# Mutating a nanobody against a PIG-L family deacetylase

The nanobody covers a patch of an Oscillospiraceae PIG-L family deacetylase where a helix lies beside strands. The helix offers hydrophobic side chains among charged ones, while the strands offer backbone hydrogen bonds, arginines and a glutamate. All structures and binding changes here come from computation, with no laboratory measurement.

Target: MSEPLRAMMIGAHPDDVDICTCGITKRLVSKGCIVRFVSMTTGNAGHQTMRGEELIKTRVAEAQKSAAYLGATYEILPFDDGRLTPSLEARETLMRTIRNFKPDVIFTNRACDYHPDHRATGQLVQDCSYLMGVPAICPDTPVLRKTPTILYWADGFTDPKPFRSDFARPADDDRETLFHVECCHASQFLDWLPWADDHVDLAGKTHEERVEYLRSTFNWDRGDVDEDVLACLTRQYGAEFAKTVRFAESWQVSEYGAPVSDALKELLIGLD

Starting nanobody: EVQLVESGGGLVQAGGSLRLSCVASGITISNNQVAWYRQPPGNERDWVATIILSITVYADSVKGRFTVSRDNAKNTLYLQMNSLEPEDTATYYCWDNKHDIWGQGTLVTVSS

Folding the sequences together gives this model.
Amino acid sequence: MSEPLRAMMIGAHPDDVDICTCGITKRLVSKGCIVRFVSMTTGNAGHQTMRGEELIKTRVAEAQKSAAYLGATYEILPFDDGRLTPSLEARETLMRTIRNFKPDVIFTNRACDYHPDHRATGQLVQDCSYLMGVPAICPDTPVLRKTPTILYWADGFTDPKPFRSDFARPADDDRETLFHVECCHASQFLDWLPWADDHVDLAGKTHEERVEYLRSTFNWDRGDVDEDVLACLTRQYGAEFAKTVRFAESWQVSEYGAPVSDALKELLIGLD
Amino acid sequence: EVQLVESGGGLVQAGGSLRLSCVASGITISNNQVAWYRQPPGNERDWVATIILSITVYADSVKGRFTVSRDNAKNTLYLQMNSLEPEDTATYYCWDNKHDIWGQGTLVTVSS
Repeated sequence: MSEPLRAMMIGAHPDDVDICTCGITKRLVSKGCIVRFVSMTTGNAGHQTMRGEELIKTRVAEAQKSAAYLGATYEILPFDDGRLTPSLEARETLMRTIRNFKPDVIFTNRACDYHPDHRATGQLVQDCSYLMGVPAICPDTPVLRKTPTILYWADGFTDPKPFRSDFARPADDDRETLFHVECCHASQFLDWLPWADDHVDLAGKTHEERVEYLRSTFNWDRGDVDEDVLACLTRQYGAEFAKTVRFAESWQVSEYGAPVSDALKELLIGLD
Repeated sequence: EVQLVESGGGLVQAGGSLRLSCVASGITISNNQVAWYRQPPGNERDWVATIILSITVYADSVKGRFTVSRDNAKNTLYLQMNSLEPEDTATYYCWDNKHDIWGQGTLVTVSS
């Protein structure tokens, strides 16, 4: 009897991993896999007026609701939002986190990103990849003798290099799941982000009114499959199937992680 | 052997109180993040409460009624449950994020 696959999704802020991996998380959990979410920061700068311990309490509660809905657990590391650097302290904290969980696969963002915390997170995961097998480094935790596979979730950045979809999976059945996950992060999707990005102030609105606002702006049917993802789906499933896909999750394999095993590939792209 | 052992469950009438304990052995319970979860009969496991960075956070369904705490000297996590309702009937589990381990659970039954 083999042990269940262990997946760790690593992001910079509470909501990053939930939003970016909700479909694959749902699938992995349904297959009996163990999923751990990690936020490098507490998210304590992500609001127009809420600050400090109040914001941390709010973001942690939202993250736990989201993880419970998806069947994952959520670890939140103590670094400050907007201030994450690929420091020795951050690297050693992340390395201990990885070694203690013992993932078979890590999902994270590329270091090619608009947000400095995202770039730092991507670099920190890369920095850990070789060093997690070195016993002299962080000797208070057992080495990880088998390097995990590292997958980058999709992004739209091109400088210095465009995202490459090595694997893609239909996500058309995951739209309600993603919507629910966004609603879990109420301080973000029902408050902060409308204010910051849409210039809409939802203060004074009821929870139901805020949810209706999000429902009205959410991408239910416009799709997100671009040329790169379509080509990937075509290679995997053939052109007739690929043309039917409106939404997809896609991944780029990191050269710093282990090769994708046949078992992992089946989880990523297998059709039931 | 590394394990978490929950205790303090039992049968209680609605409006009553119970205090659950979670004792770690073979490890020091996490200073970063520890939590209580519960699984109602025939339902999925729900998050109840978390201690993270000395901050306590609660699910909406238990806020104001439940208090989570930690005694580092005893290597123990606690859940004080007051004003219990029949909907609180579940098996309660503790979880330690650092070691990714769960206890075996302790059953709480709240009668109407």

Numbering runs sequentially along each chain, without an antibody scheme. Mutations are always in the binder, and each mutant is compared with the parent sequence, the best design so far.

## T56Y

Binder T56, in CDR2, only grazes target K57. What happens with a large aromatic ring here?

Result: The mutant ranks about level with the parent sequence, which stays. Tyrosine also just grazes K57, and binder W102 loses contact with target T73.

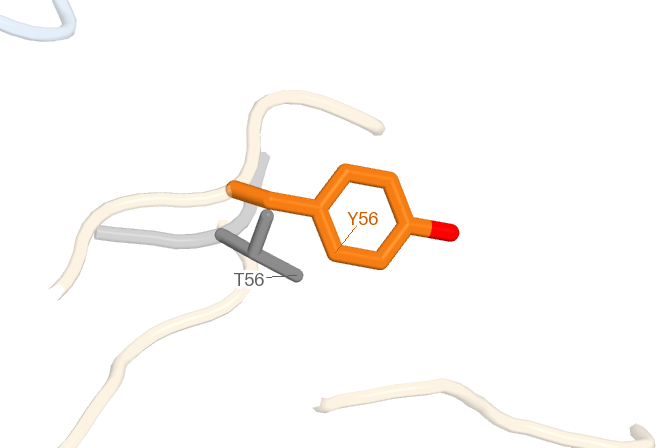
T56Y, with no target residue close enough to draw; close-ups show old side chains in gray, new ones in orange and target residues in blue. Dashes in these pictures mark polar contacts in a single prediction; some don't hold up in repeat predictions, and the text doesn't count them.

## T50H

Binder T50, in CDR2, lightly touches Q64 on the target helix. How does histidine fare?

Result: T50H is predicted to impair binding and is dropped. No reliable pose emerges, so crowding by the larger ring is only a guess.

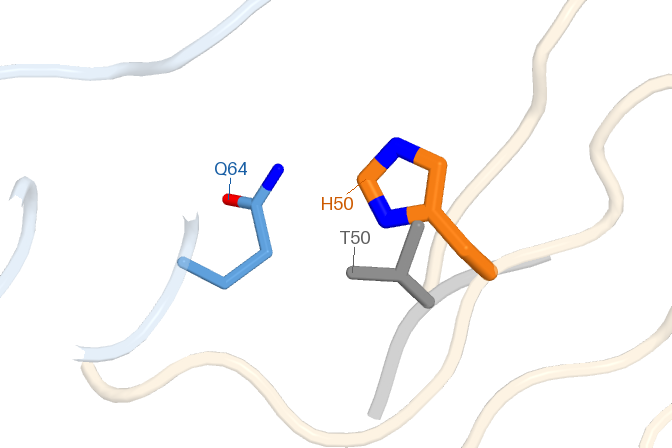
T50H beside target Q64.

## I55R

Binder I55, in CDR2, rests against target E53, I56 and K57. What does a positive charge do among them?

Result: The mutant ranks far lower and is discarded. Its placement is uncertain. Arginine could pair with E53, but may suit hydrophobic I56 and positive K57 poorly.

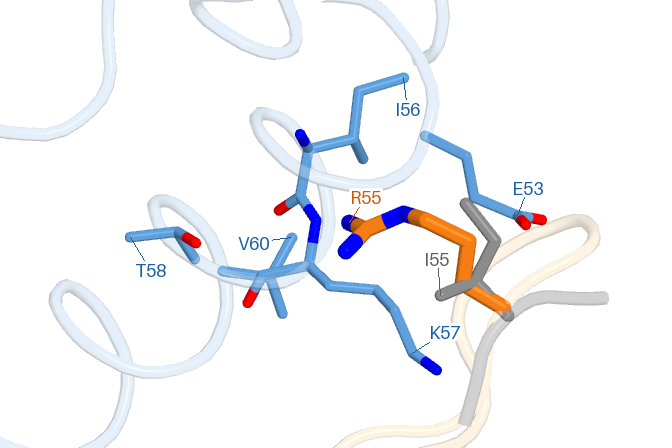
I55R laid onto the earlier design's pose, with target E53, I56, K57, T58 and V60.

## I55L

Leucine matches isoleucine in size but branches farther from the backbone. Does that matter where binder I55 meets target E53, I56 and K57?

Result: I55L is expected to enhance affinity and joins the parent sequence. The partners are unchanged, so leucine may simply fit better against I56 and the carbon stretches of the charged side chains.

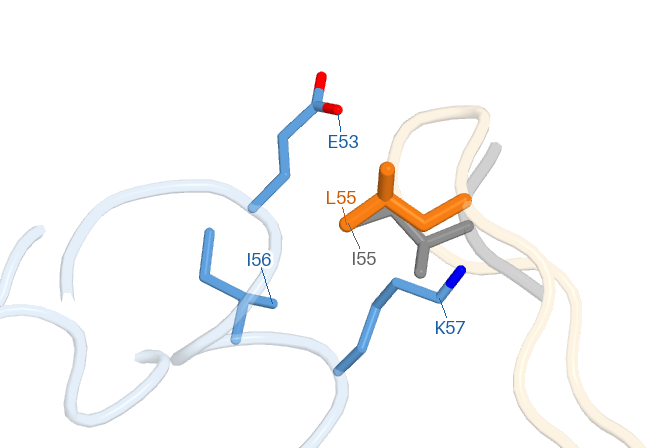
I55L with target E53, I56 and K57.

## L53M+L55A

In CDR2, binder L53 sits against target P78, and binder L55 against target E53, I56 and K57. What follows from lengthening the first and trimming the second?

Result: The modelled interaction gets much weaker, and neither mutation is kept. Methionine adds target T42 to P78, but alanine retains only K57, and binder W47 loses target A61. Lost helix packing is a likely cause, though the mutations are not tested separately.

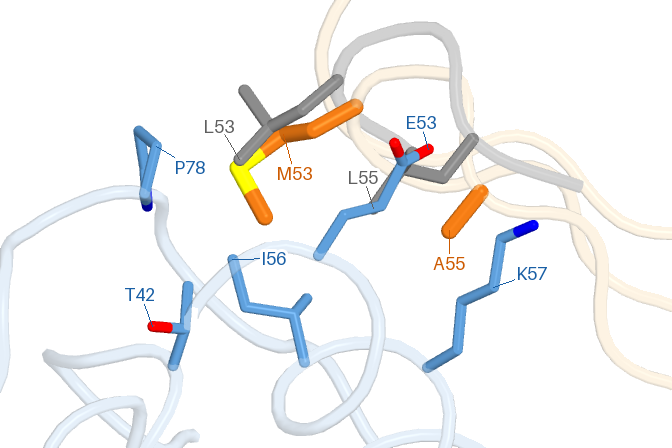
L53M+L55A with target T42, E53, I56, K57 and P78.

## L55V+N97D

Binder L55 covers target E53, I56 and K57, while binder N97, in CDR3, lies against target E75. How do a shorter branch and an acid perform together?

Result: The pair is predicted to destabilize the complex and is set aside. Valine no longer reaches I56, and aspartate puts a negative charge beside E75. Lost packing, repulsion or both could be responsible.

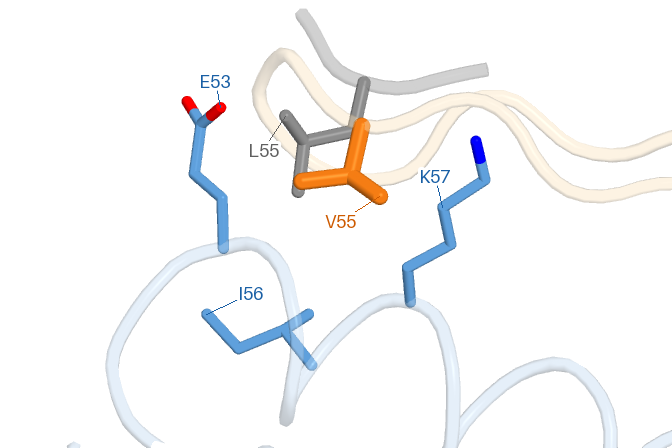
The L55V mutation with target E53, I56 and K57.

## D100G

Binder D100, in CDR3, forms salt bridges with target R6 and R36 and leans on target F101. What if its side chain is removed?

Result: D100G is expected to reduce affinity, so aspartate stays. Glycine only brushes R36, suggesting that the charge pairing and packing are useful, although added loop flexibility could also matter.

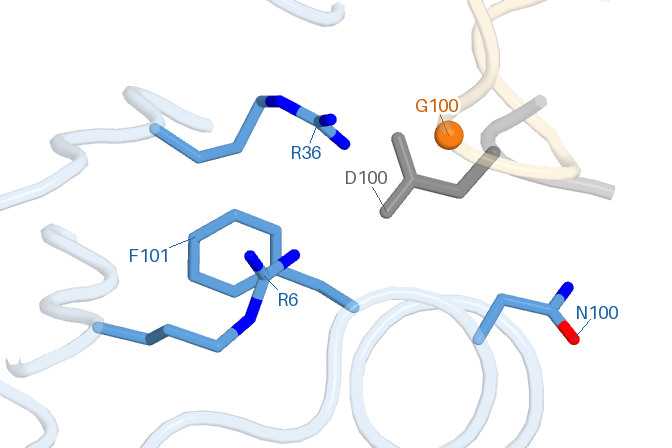
D100G with target R6, R36, N100 and F101.

## L53V+L55N

Binder L53 contacts target P78, and binder L55 contacts target E53, I56 and K57. What is the effect of making one smaller and the other polar?

Result: This mutant ranks much lower and goes no further. Valine scarcely reaches P78, and asparagine keeps only K57. Both sites lose hydrophobic packing, and either could account for the drop.

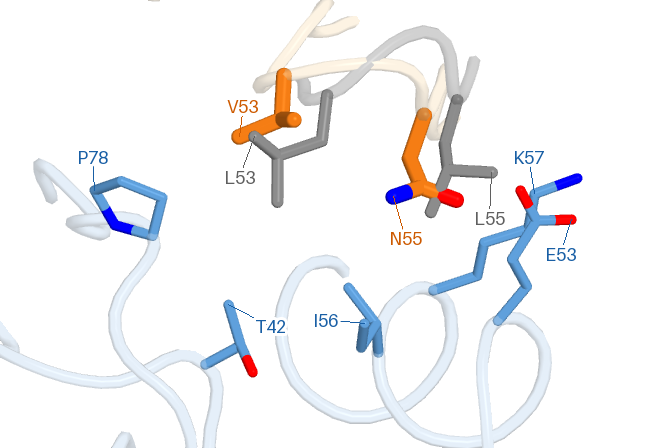
L53V+L55N with target T42, E53, I56, K57 and P78.

## V57Y

Binder V57, in CDR2, nestles against target K57, V60 and A61. How does tyrosine do on this part of the helix?

Result: V57Y is predicted to impair binding severely, and valine stays. The mutant has no dependable pose; the ring may be too large for this space.

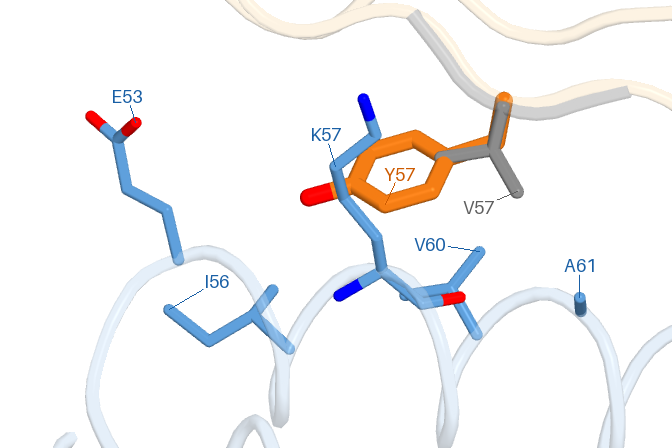
V57Y laid onto the earlier design's pose, with target E53, I56, K57, V60 and A61.

## T56D

Binder T56 makes only glancing contact with target K57. What does a negative charge do here?

Result: The modelled interaction gets stronger, and T56D is carried forward. Aspartate forms a salt bridge with K57, and a backbone hydrogen bond also links them. These may explain the gain, since tyrosine makes neither.

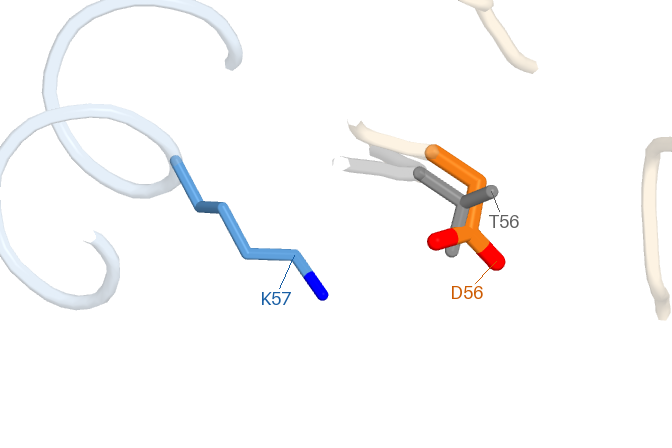
T56D beside target K57.

## I52V

Binder I52, in CDR2, touches target V60 and I76. What does removing one carbon do?

Result: I52V ranks higher and enters the parent sequence. Valine keeps V60 but loses I76, so the contacts do not explain the gain.

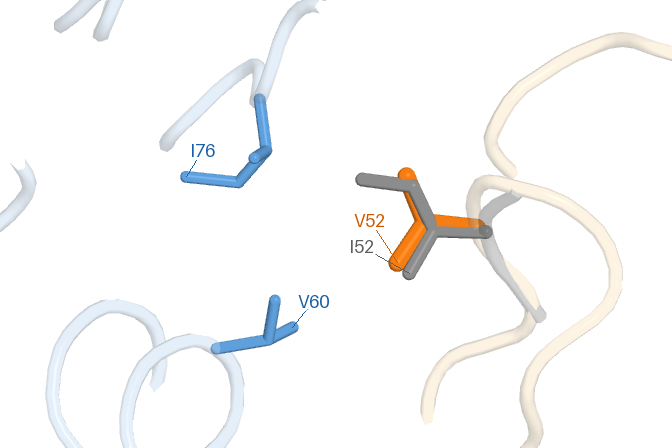
I52V with target V60 and I76.

## L53P+D100G

Binder L53 lies against target P78; binder D100 pairs with target R6 and R36 and touches F101. How does the design respond to proline at the first site and glycine at the second?

Result: The combination is predicted to destabilize the complex greatly and is dropped. No trustworthy pose is found. D100G alone costs less in an earlier parent sequence, so proline may add harm by constraining CDR2.

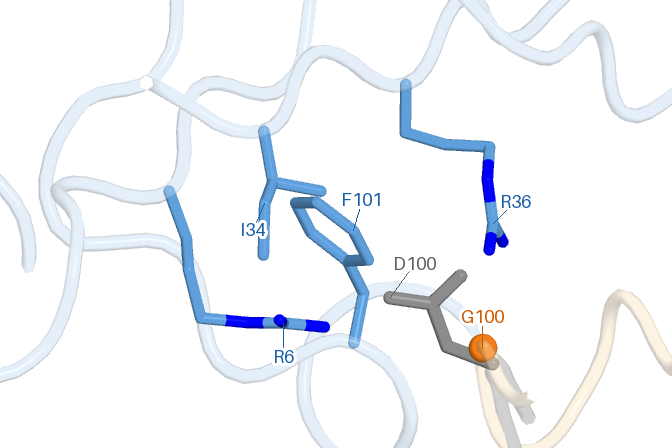
The D100G mutation laid onto the earlier design's pose, with target R6, I34, R36 and F101.

## N32D+H99E

Neither binder N32, in CDR1, nor binder H99, in CDR3, touches the target consistently. Does making both acidic matter?

Result: The pair is predicted to improve binding, and both are kept. D32 still has no lasting contact, while E99 brushes target R6 and N100. Binder N97 loses a hydrogen bond to target R36, and binder D100 its salt bridge with R6. The contacts do not account for the gain, and neither mutation can be credited alone. Longer-range attraction to the target's arginines is one possibility.

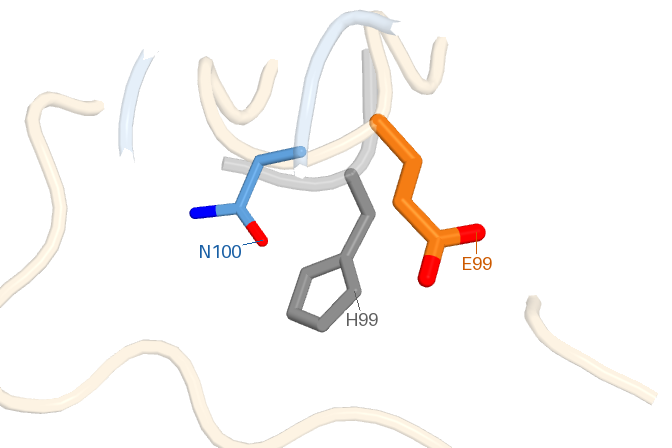
The H99E mutation beside target N100.

## D56N

Binder D56 holds target K57 through a salt bridge and a backbone hydrogen bond. What happens with a neutral residue of similar shape?

Result: Predicted binding is essentially unchanged, and D56 stays. Asparagine only skims K57, so those bonds appear dispensable in this parent sequence, casting doubt on the simple explanation for T56D.

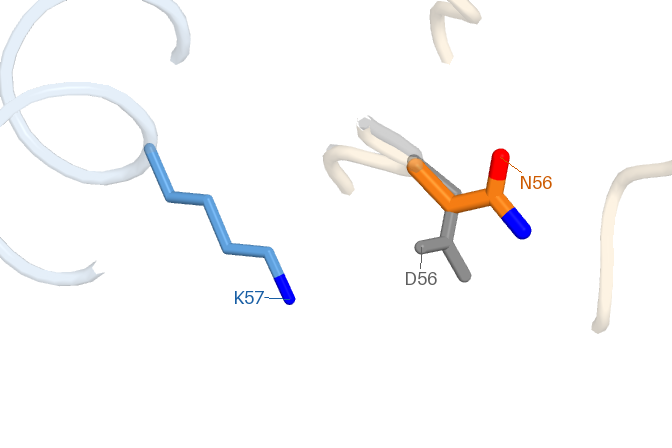
D56N beside target K57.

## W95D+D100L

In CDR3, binder W95 lies against target R36 and T73, while binder D100 pairs with R36 and touches target F101. What if the acidic and hydrophobic characters trade places?

Result: The mutant ranks lower and is not kept. D95 hardly reaches R36, while L100 contacts target I34, T73 and F101. Binder E99 gains contact with target K102, and binder D56 loses its salt bridge with target K57. The new packing probably cannot replace the tryptophan and the R36 charge pair, though their shares are unknown.

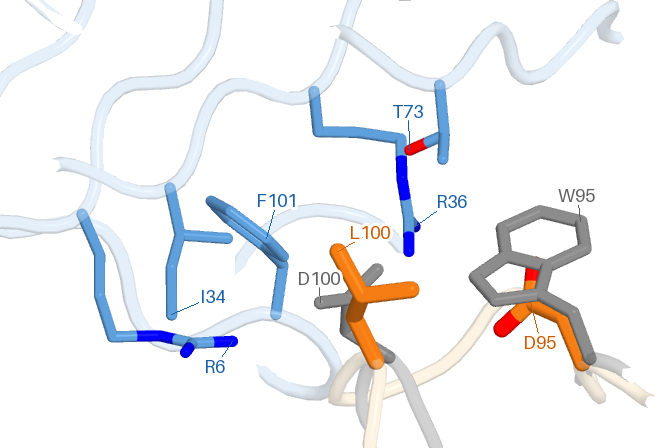
W95D+D100L with target R6, I34, R36, T73 and F101.

## The final design

The best design carries N32D+I52V+I55L+T56D+H99E. It ranks far higher than the start, and its interface is predicted with confidence.

Final nanobody: EVQLVESGGGLVQAGGSLRLSCVASGITISNDQVAWYRQPPGNERDWVATIVLSLDVYADSVKGRFTVSRDNAKNTLYLQMNSLEPEDTATYYCWDNKEDIWGQGTLVTVSS

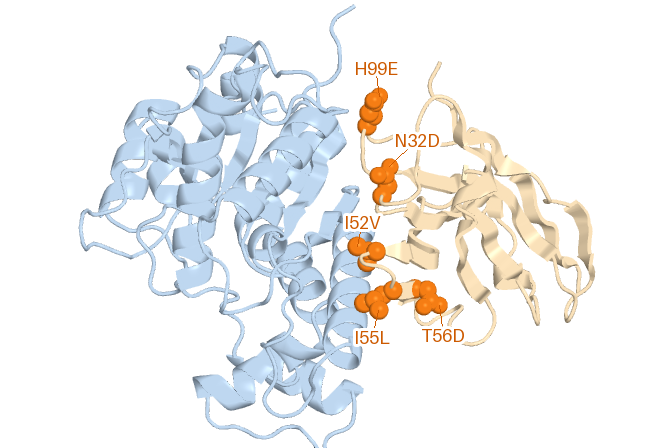
The whole final complex, with the target pale blue, the binder pale orange and side chains that differ from the start as orange spheres.

## What this target wants

Along the target helix, the predictions favor modestly sized hydrophobic side chains: binder L55 against target E53, I56 and K57, binder V57 against target K57, V60 and A61, and binder V52 against target V60. Binder L53 covers nearby target P78. At binder position 56, aspartate outranks threonine, but asparagine does about as well.

Across the strands, they favor an acid at binder position 100 facing target R36. The best design also has binder W95 on R36 and T73, neutral binder N97 beside target E75, and acids at binder positions 32 and 99, though these are changed only in pairs. Binder Q33 hydrogen-bonds to the backbone of target Y74 and I76, binder W47 rests on target A61 and Q64, and binder W102 on target T73; these three are never mutated.

In the binder, the predictions argue against histidine at 50, arginine at 55, tyrosine at 57 and glycine at 100. With less certainty, since the evidence comes from paired mutations, they also discourage small or polar residues at 55, proline at 53 and an acid facing target E75.